Interviewer: The target is protein archease from Thermoprotei, possibly just one domain of it: MKVKYRFLDHPADAFIEAYGDSLEELLENSALAMFDVMVDVSKVEPKVEREVEAKGFDLENLLYNWLEEWLFYYYSESLVFSRFKVEQIVKRNEEYTVKAKGWGEFFNPEKHEPEVEVKAATYCQMFIGKVNDKWIARFILDI

The starting minibinder is: GEEEREELRQRVLRLIEEALEVVEEILERGADDVPGARWNEFELYGILYFAKHARRKVQDGEGEEEYRAIVRELLEALREQLAAQ

A model of the two together, with the target as the first chain:
Amino acid sequence: MKVKYRFLDHPADAFIEAYGDSLEELLENSALAMFDVMVDVSKVEPKVEREVEAKGFDLENLLYNWLEEWLFYYYSESLVFSRFKVEQIVKRNEEYTVKAKGWGEFFNPEKHEPEVEVKAATYCQMFIGKVNDKWIARFILDI
Amino acid sequence: GEEEREELRQRVLRLIEEALEVVEEILERGADDVPGARWNEFELYGILYFAKHARRKVQDGEGEEEYRAIVRELLEALREQLAAQ
Repeated sequence: MKVKYRFLDHPADAFIEAYGDSLEELLENSALAMFDVMVDVSKVEPKVEREVEAKGFDLENLLYNWLEEWLFYYYSESLVFSRFKVEQIVKRNEEYTVKAKGWGEFFNPEKHEPEVEVKAATYCQMFIGKVNDKWIARFILDI
Repeated sequence: GEEEREELRQRVLRLIEEALEVVEEILERGADDVPGARWNEFELYGILYFAKHARRKVQDGEGEEEYRAIVRELLEALREQLAAQ
């Protein structure tokens, strides 16, 4: 079985370490981890599809903007997501662009077992990179 | 022309930055349990994320005129709420 992410100890916020065999998979698992902070993602049915386009001038900026694109849907449409597919990552003129889809449903507190809201992604202690042929990200979410 | 469009884009970006500053100040002061407040904390996070989205679009050269109108109206209402707090 392949571990997608784990929660690290932090006194006040959510601290995540996510993994992937590719940058695409790492981003997918990072977004999944973020929603798993807020709800039980196993209870979220992948019914409603949304798309994102995220850009970054480096990998940390890309990860930050990537997470914020999904938070946009959470706060603007009350959507929670349980499945992600990064369809394309390109780097052009030193800028990364990610195009992706996500699937979830409208937030239902009686179904999704809410835990804590994520207010923002942060750059605090952020790391994203390839280590020994595996992509790893560490990031703190303001709760 | 191109110069006029760039000037519009920069003005809209400044307007969006003002909206972001005001909504963040309201959230920092605490928005729940404020009598007469137009928006609660969850709604203010919705405005925050909308403004961030608008900034990204305008930076990419999309929707400058449309976002200017929306953000100007939002900024007026945000300032009214900040003044009430």

Designer: Every structure and outcome here is a prediction, and none rests on measured binding.

Interviewer: Would F42V+H53I help or hurt the interaction with the target?

Designer: Hurt, and badly, according to the prediction. Both residues sit on the binder's second helix, where F42 lies against the target's Y74 and Y75, and H53 against its F72. The variant has no reliable bound position. Replacing both rings with branched side chains may leave too little cover for these target aromatics, but neither mutation can be blamed individually.

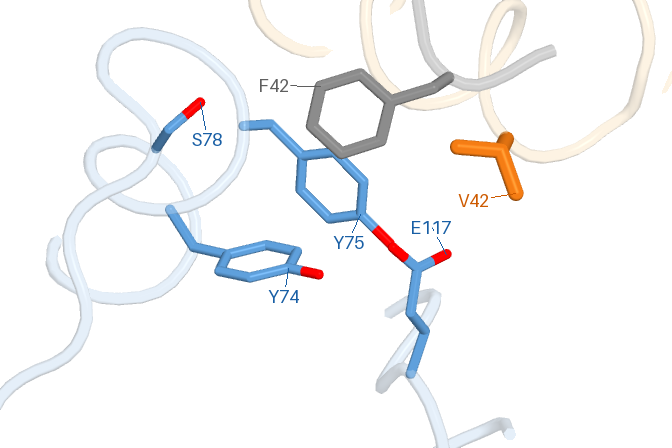
F42V near the target's Y74 and Y75, with the old side chain gray, the new one orange and target residues blue. Each close-up shows one of several predicted models, with close polar atoms joined by dashes; the discussion ignores those that don't recur across predictions.

Interviewer: Evaluate H53R alone: better binder, worse binder, or equivalent?

Designer: Equivalent, as modelled. Arginine keeps histidine's contact with the target's F72 and adds a salt bridge to its E69. That brings no clear gain, perhaps because fixing a flexible, well-hydrated side chain in place has its own cost. H53 stays.

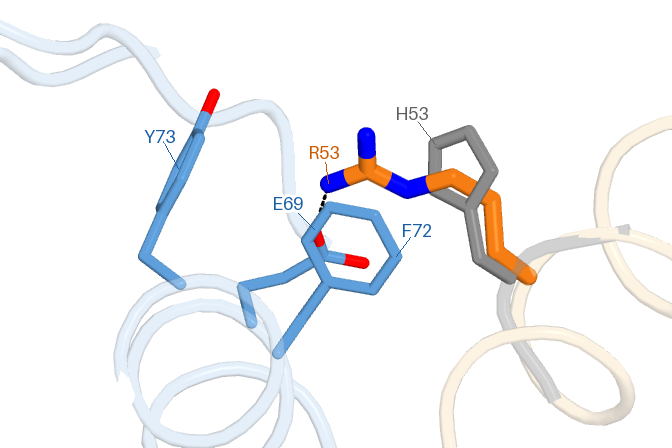
H53R beside the target's E69, F72 and Y73.

Interviewer: What is your best estimate for K52I+D60S: does it strengthen, weaken or preserve binding?

Designer: Weakens it greatly, by this estimate. In the starting design, the binder's K52 forms a salt bridge with the target's E68, and its D60 with the target's K55. Neither replacement is charged, and no dependable complex emerges. Losing those pairings is a plausible cause, though their shares can't be separated.

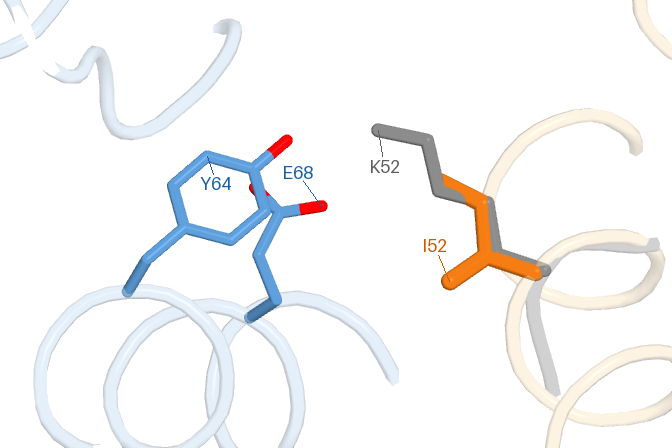
K52I near the target's Y64 and E68, with the variant laid onto the earlier design's pose.

Interviewer: Is Y45F likely to strengthen binding?

Designer: No, it is predicted to be neutral. Phenylalanine rests against the target's Y75 and K119 just as tyrosine does, which suggests the hydroxyl adds little here. The working design is still the starting one.

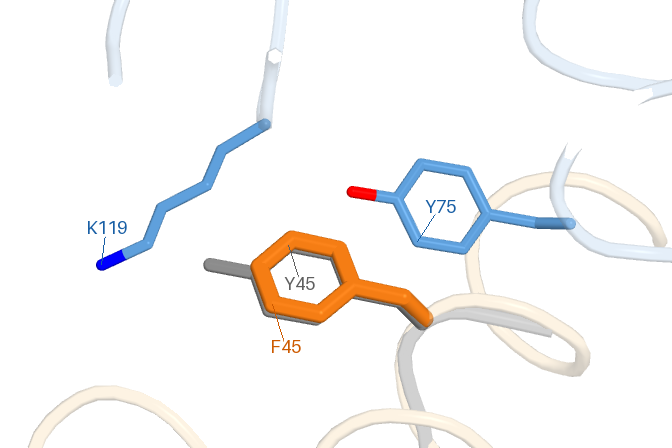
Y45F with the target's Y75 and K119.

Interviewer: Would G46W+K52Y help or hurt?

Designer: Hurt severely, in the prediction. The binder's G46 only grazes the target's Y75, and tryptophan may not fit where there was no side chain. Tyrosine at binder position 52 also removes the charge that paired with the target's E68. The variant has no convincing docked arrangement, and either mutation could be responsible.

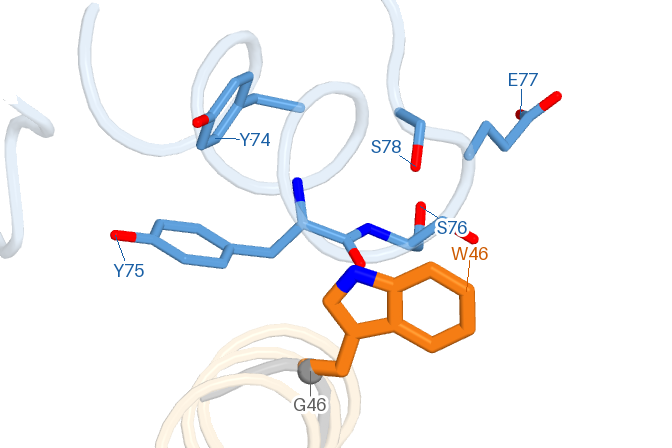
G46W near the target's Y74, Y75 and S76, with the variant overlaid on the earlier design's pose.

Interviewer: And R56K: better binder, worse binder, or equivalent?

Designer: Predicted to be equivalent. Lysine preserves arginine's salt bridge to the target's E69 and adds a hydrogen bond to the backbone of the target's E53. Either long, positive side chain seems to serve, and the working design keeps R56.

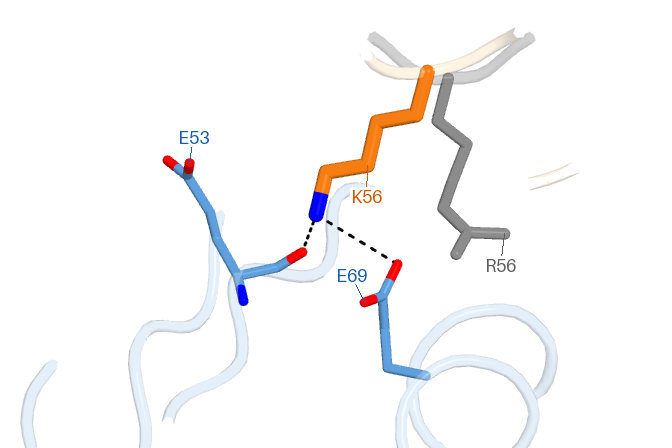
R56K with the target's E53 and E69.

Interviewer: Do you estimate that F42R+Y49V strengthens, weakens or preserves binding?

Designer: Strengthens it, by this estimate, and it becomes the working design. R42 gives up phenylalanine's contact with the target's Y74, keeps Y75 and forms a salt bridge with E117, in a target loop. The binder's Y49 had hydrogen-bonded to the target's E68 and the backbone of K119. Valine loses those bonds and the packing against E68, but still sits on the target's hydrophobic L71, F72 and Y75.

Elsewhere, the binder's K52 gains a hydrogen bond to the target's Y64, H53 gains one to E69, and R56 settles against N65, while Y45 leaves Y75. A smaller residue at 49 may let the helix seat differently, but the credit belongs to the pair.

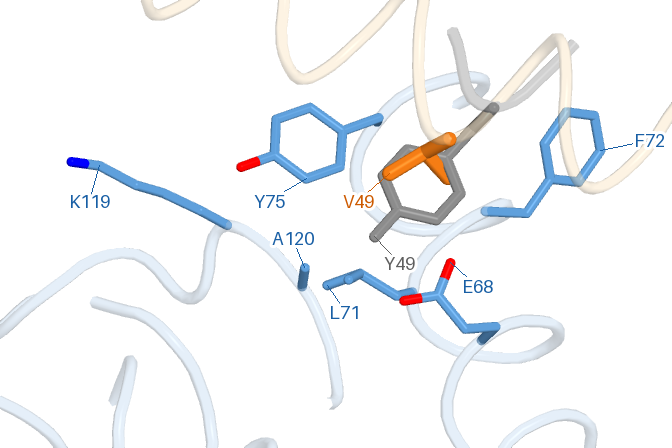
Y49V among the target's E68, L71, F72, Y75 and K119.

Interviewer: On that design, is R56Y likely to strengthen binding?

Designer: No, it is expected to weaken it sharply. Tyrosine still touches the target's N65 and E69 and hydrogen-bonds to the backbone of its E53 and K55, but the salt bridge to E69 is gone. The binder's K52 also loses its links to the target's Y64 and E68. Since lysine was tolerated at 56, positive charge looks important there.

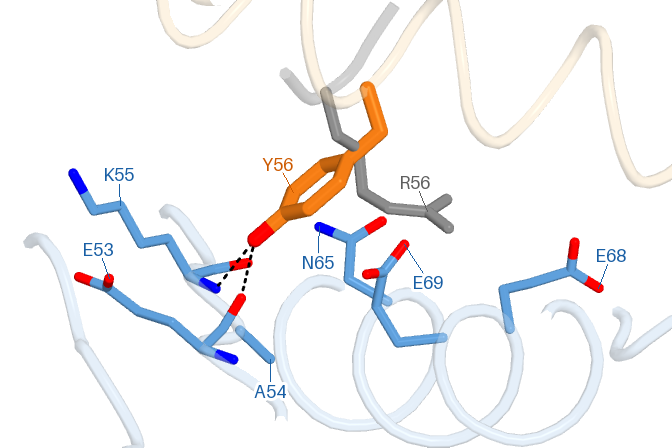
R56Y near the target's E53, K55, N65 and E69.

Interviewer: Would G1S help or hurt?

Designer: Neither, really, as computed. This is the loop at the binder's N-terminus, where neither glycine nor serine makes lasting contact with the target. G1 stays.

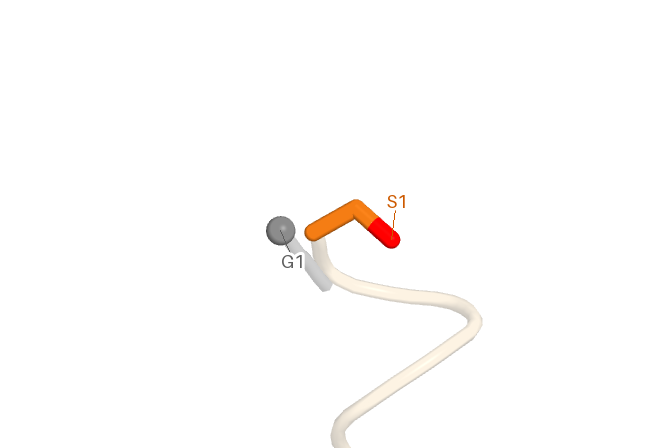
G1S, with no target residue close enough to be drawn.

Interviewer: How does L48R compare: better, worse, or equivalent?

Designer: A better binder in the prediction, so it joins the working design. Leucine has no stable contact with the target, whereas arginine just reaches the target's K119, A120 and D142, on its strands. Its neighbour Y45 regains the target's Y75 and adds a hydrogen bond to K119. Attraction to the acidic D142 may contribute, but no salt bridge appears, so the benefit could be partly indirect.

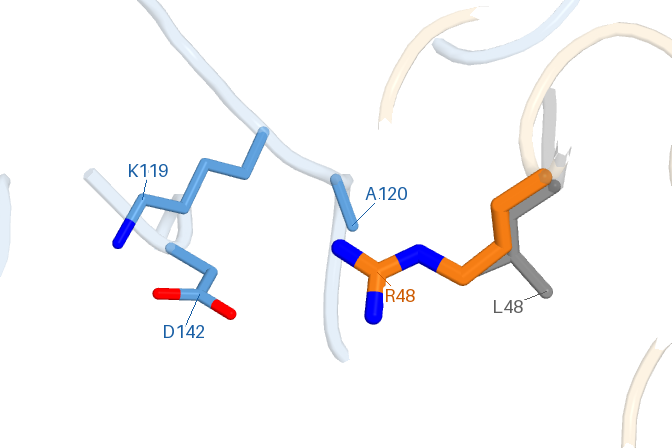
L48R with the target's K119, A120 and D142.

Interviewer: What is your estimate for Y45W: does it strengthen, weaken or preserve binding?

Designer: Preserves it, by this estimate. Tryptophan lies against the target's Y75 and K119 but lacks tyrosine's hydrogen bond to K119, and the binder's F50 loses touch with the target's F72. Neither loss seems costly, so an aromatic ring at 45 may be enough. The mutation isn't kept.

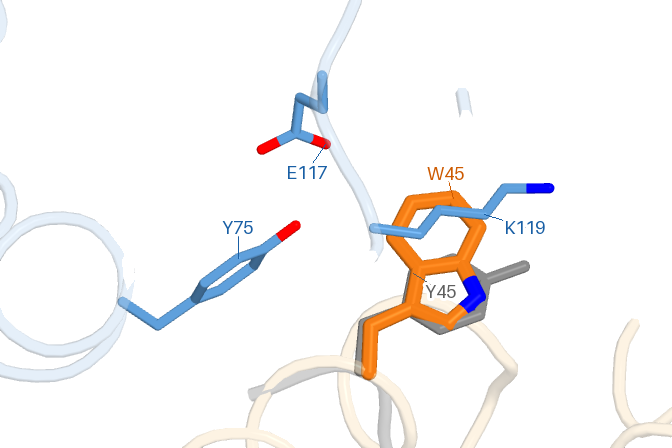
Y45W near the target's Y75, E117 and K119.

Interviewer: Is F50V likely to strengthen binding?

Designer: Yes, the prediction favors it, and it is carried forward. Valine rests on the target's F72, as phenylalanine did. The binder's Y45 loses contact with the target's Y75, and R56 no longer packs against E69, though their salt bridge remains. These contacts don't explain the gain. A compact side chain may simply fit more easily beside F72.

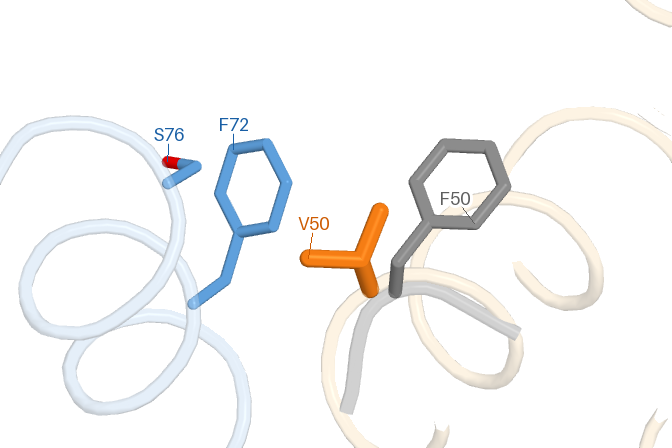
F50V beside the target's F72 and S76.

Interviewer: Would K52V help or hurt?

Designer: Hurt, by a large predicted margin. In the working design, K52 hydrogen-bonds to the target's Y64. Valine cannot, and only brushes the target's E68. The binder's V49 also comes away from the target's F72, and D60 from K55, despite a new salt bridge between the binder's K57 and the target's E69.

This variant isolates position 52, and it agrees with the earlier pairs containing isoleucine or tyrosine there. Lysine's reach and charged tip probably help hold the helix in place.

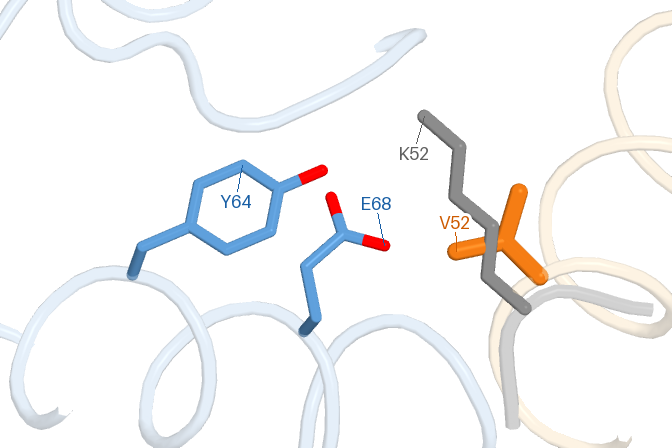
K52V with the target's Y64 and E68.

Interviewer: Evaluate Y45Q: better, worse, or equivalent?

Designer: A worse binder, as modelled, so Y45 stays. Glutamine still touches the target's K119 but loses the hydrogen bond. That bond is unlikely to be the whole explanation, because tryptophan managed without it. More probably, a broad ring covers the hydrocarbon stretch of that lysine better than a slim, polar side chain does.

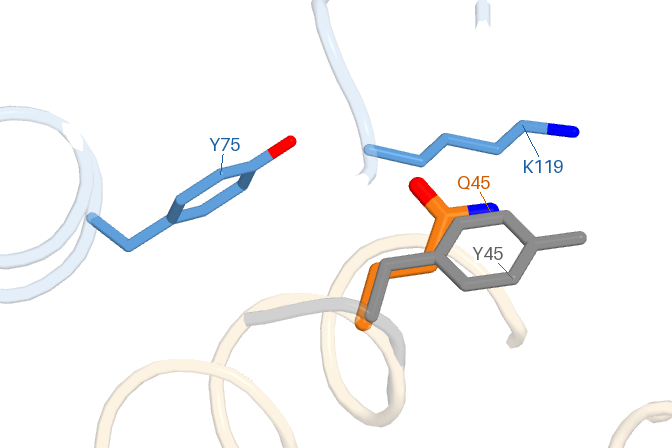
Y45Q near the target's Y75 and K119.

Interviewer: With V50 now in place, does Y45W strengthen, weaken or preserve binding?

Designer: Preserves it again, by this estimate, and the working design is unchanged. Tryptophan keeps the packing against the target's K119 without the hydrogen bond. It loses the same bond as glutamine with no clear penalty, which supports the ring being what matters.

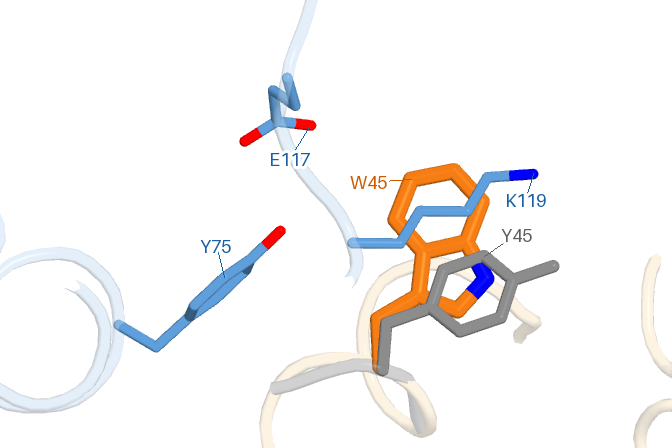
Y45W in the design carrying V50, near the target's Y75, E117 and K119.

Interviewer: Is R42E likely to strengthen binding?

Designer: No, it is predicted to weaken it, so R42 stays. Glutamate still lies against the target's E117, but a salt bridge gives way to neighbouring negative charges, which presumably repel. That supports charge matching here, although it doesn't tell us how much of the earlier gain came from F42R.

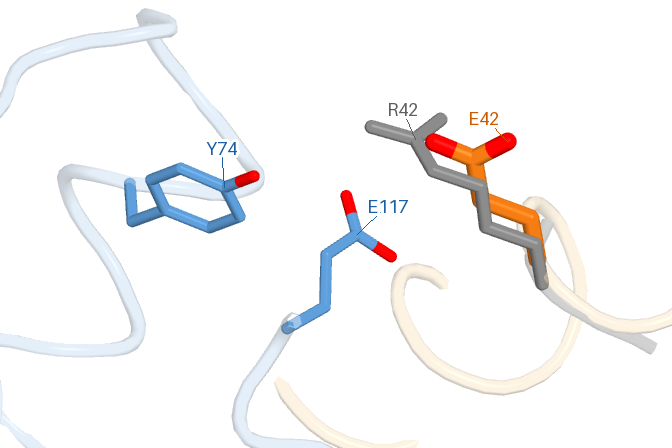
R42E with the target's Y74 and E117.

Interviewer: Would R56Y help or hurt now that R48 and V50 are present?

Designer: Hurt, with another large predicted loss. Tyrosine keeps the contact with the target's N65 and hydrogen-bonds to the backbone of K55, but forfeits the salt bridge to E69. The binder's K57 pairs with E69 instead, evidently without compensating. The binder's K52 loses the target's Y64, and V49 loses F72, suggesting that the disturbance spreads along the helix.

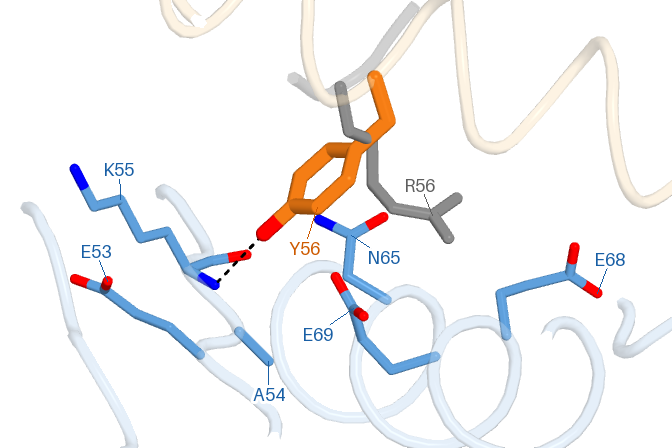
R56Y in the design carrying R48 and V50, near the target's K55, N65 and E69.

Interviewer: Which design comes out best overall?

Designer: The one carrying F42R+L48R+Y49V+F50V. It is predicted to bind far better than the start, with a confidently modelled interface. Its sequence is: GEEEREELRQRVLRLIEEALEVVEEILERGADDVPGARWNERELYGIRVVAKHARRKVQDGEGEEEYRAIVRELLEALREQLAAQ

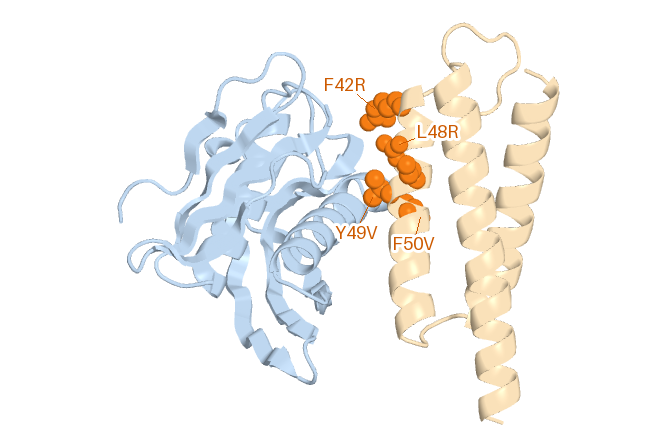
The whole final complex, with the target pale blue, the binder pale orange and the side chains that differ from the start as orange spheres.

Interviewer: So what does this target want from a binder?

Designer: The predictions favor a helix with a compact hydrophobic centre and positive charges on either side. Valines at binder positions 49 and 50 cover the target's L71, F72 and Y75 between them, though V49 was only assessed together with R42. At binder position 53, histidine or arginine can lie on the target's F72 while engaging E69.

Around that centre, they favor lysine at 52 for the target's Y64 and E68, arginine or lysine at 56 for E69, arginine at 42 for E117, and arginine at 48, reaching toward D142. Position 45 appears to need an aromatic ring against the target's K119, with the hydrogen bond optional. The binder's D60 rests on the target's K55, and its E62 sits near the like-charged target E53, but neither was changed alone.

The predictions argue against removing the positive charge at 52 or 56, placing an acid at 42, or trading the ring at 45 for glutamine. Bulk at 46 is suspect but unproven. Extra contacts alone are a poor guide: what the predictions favor is small hydrophobic side chains on the target's aromatic patch, with matched charges around it.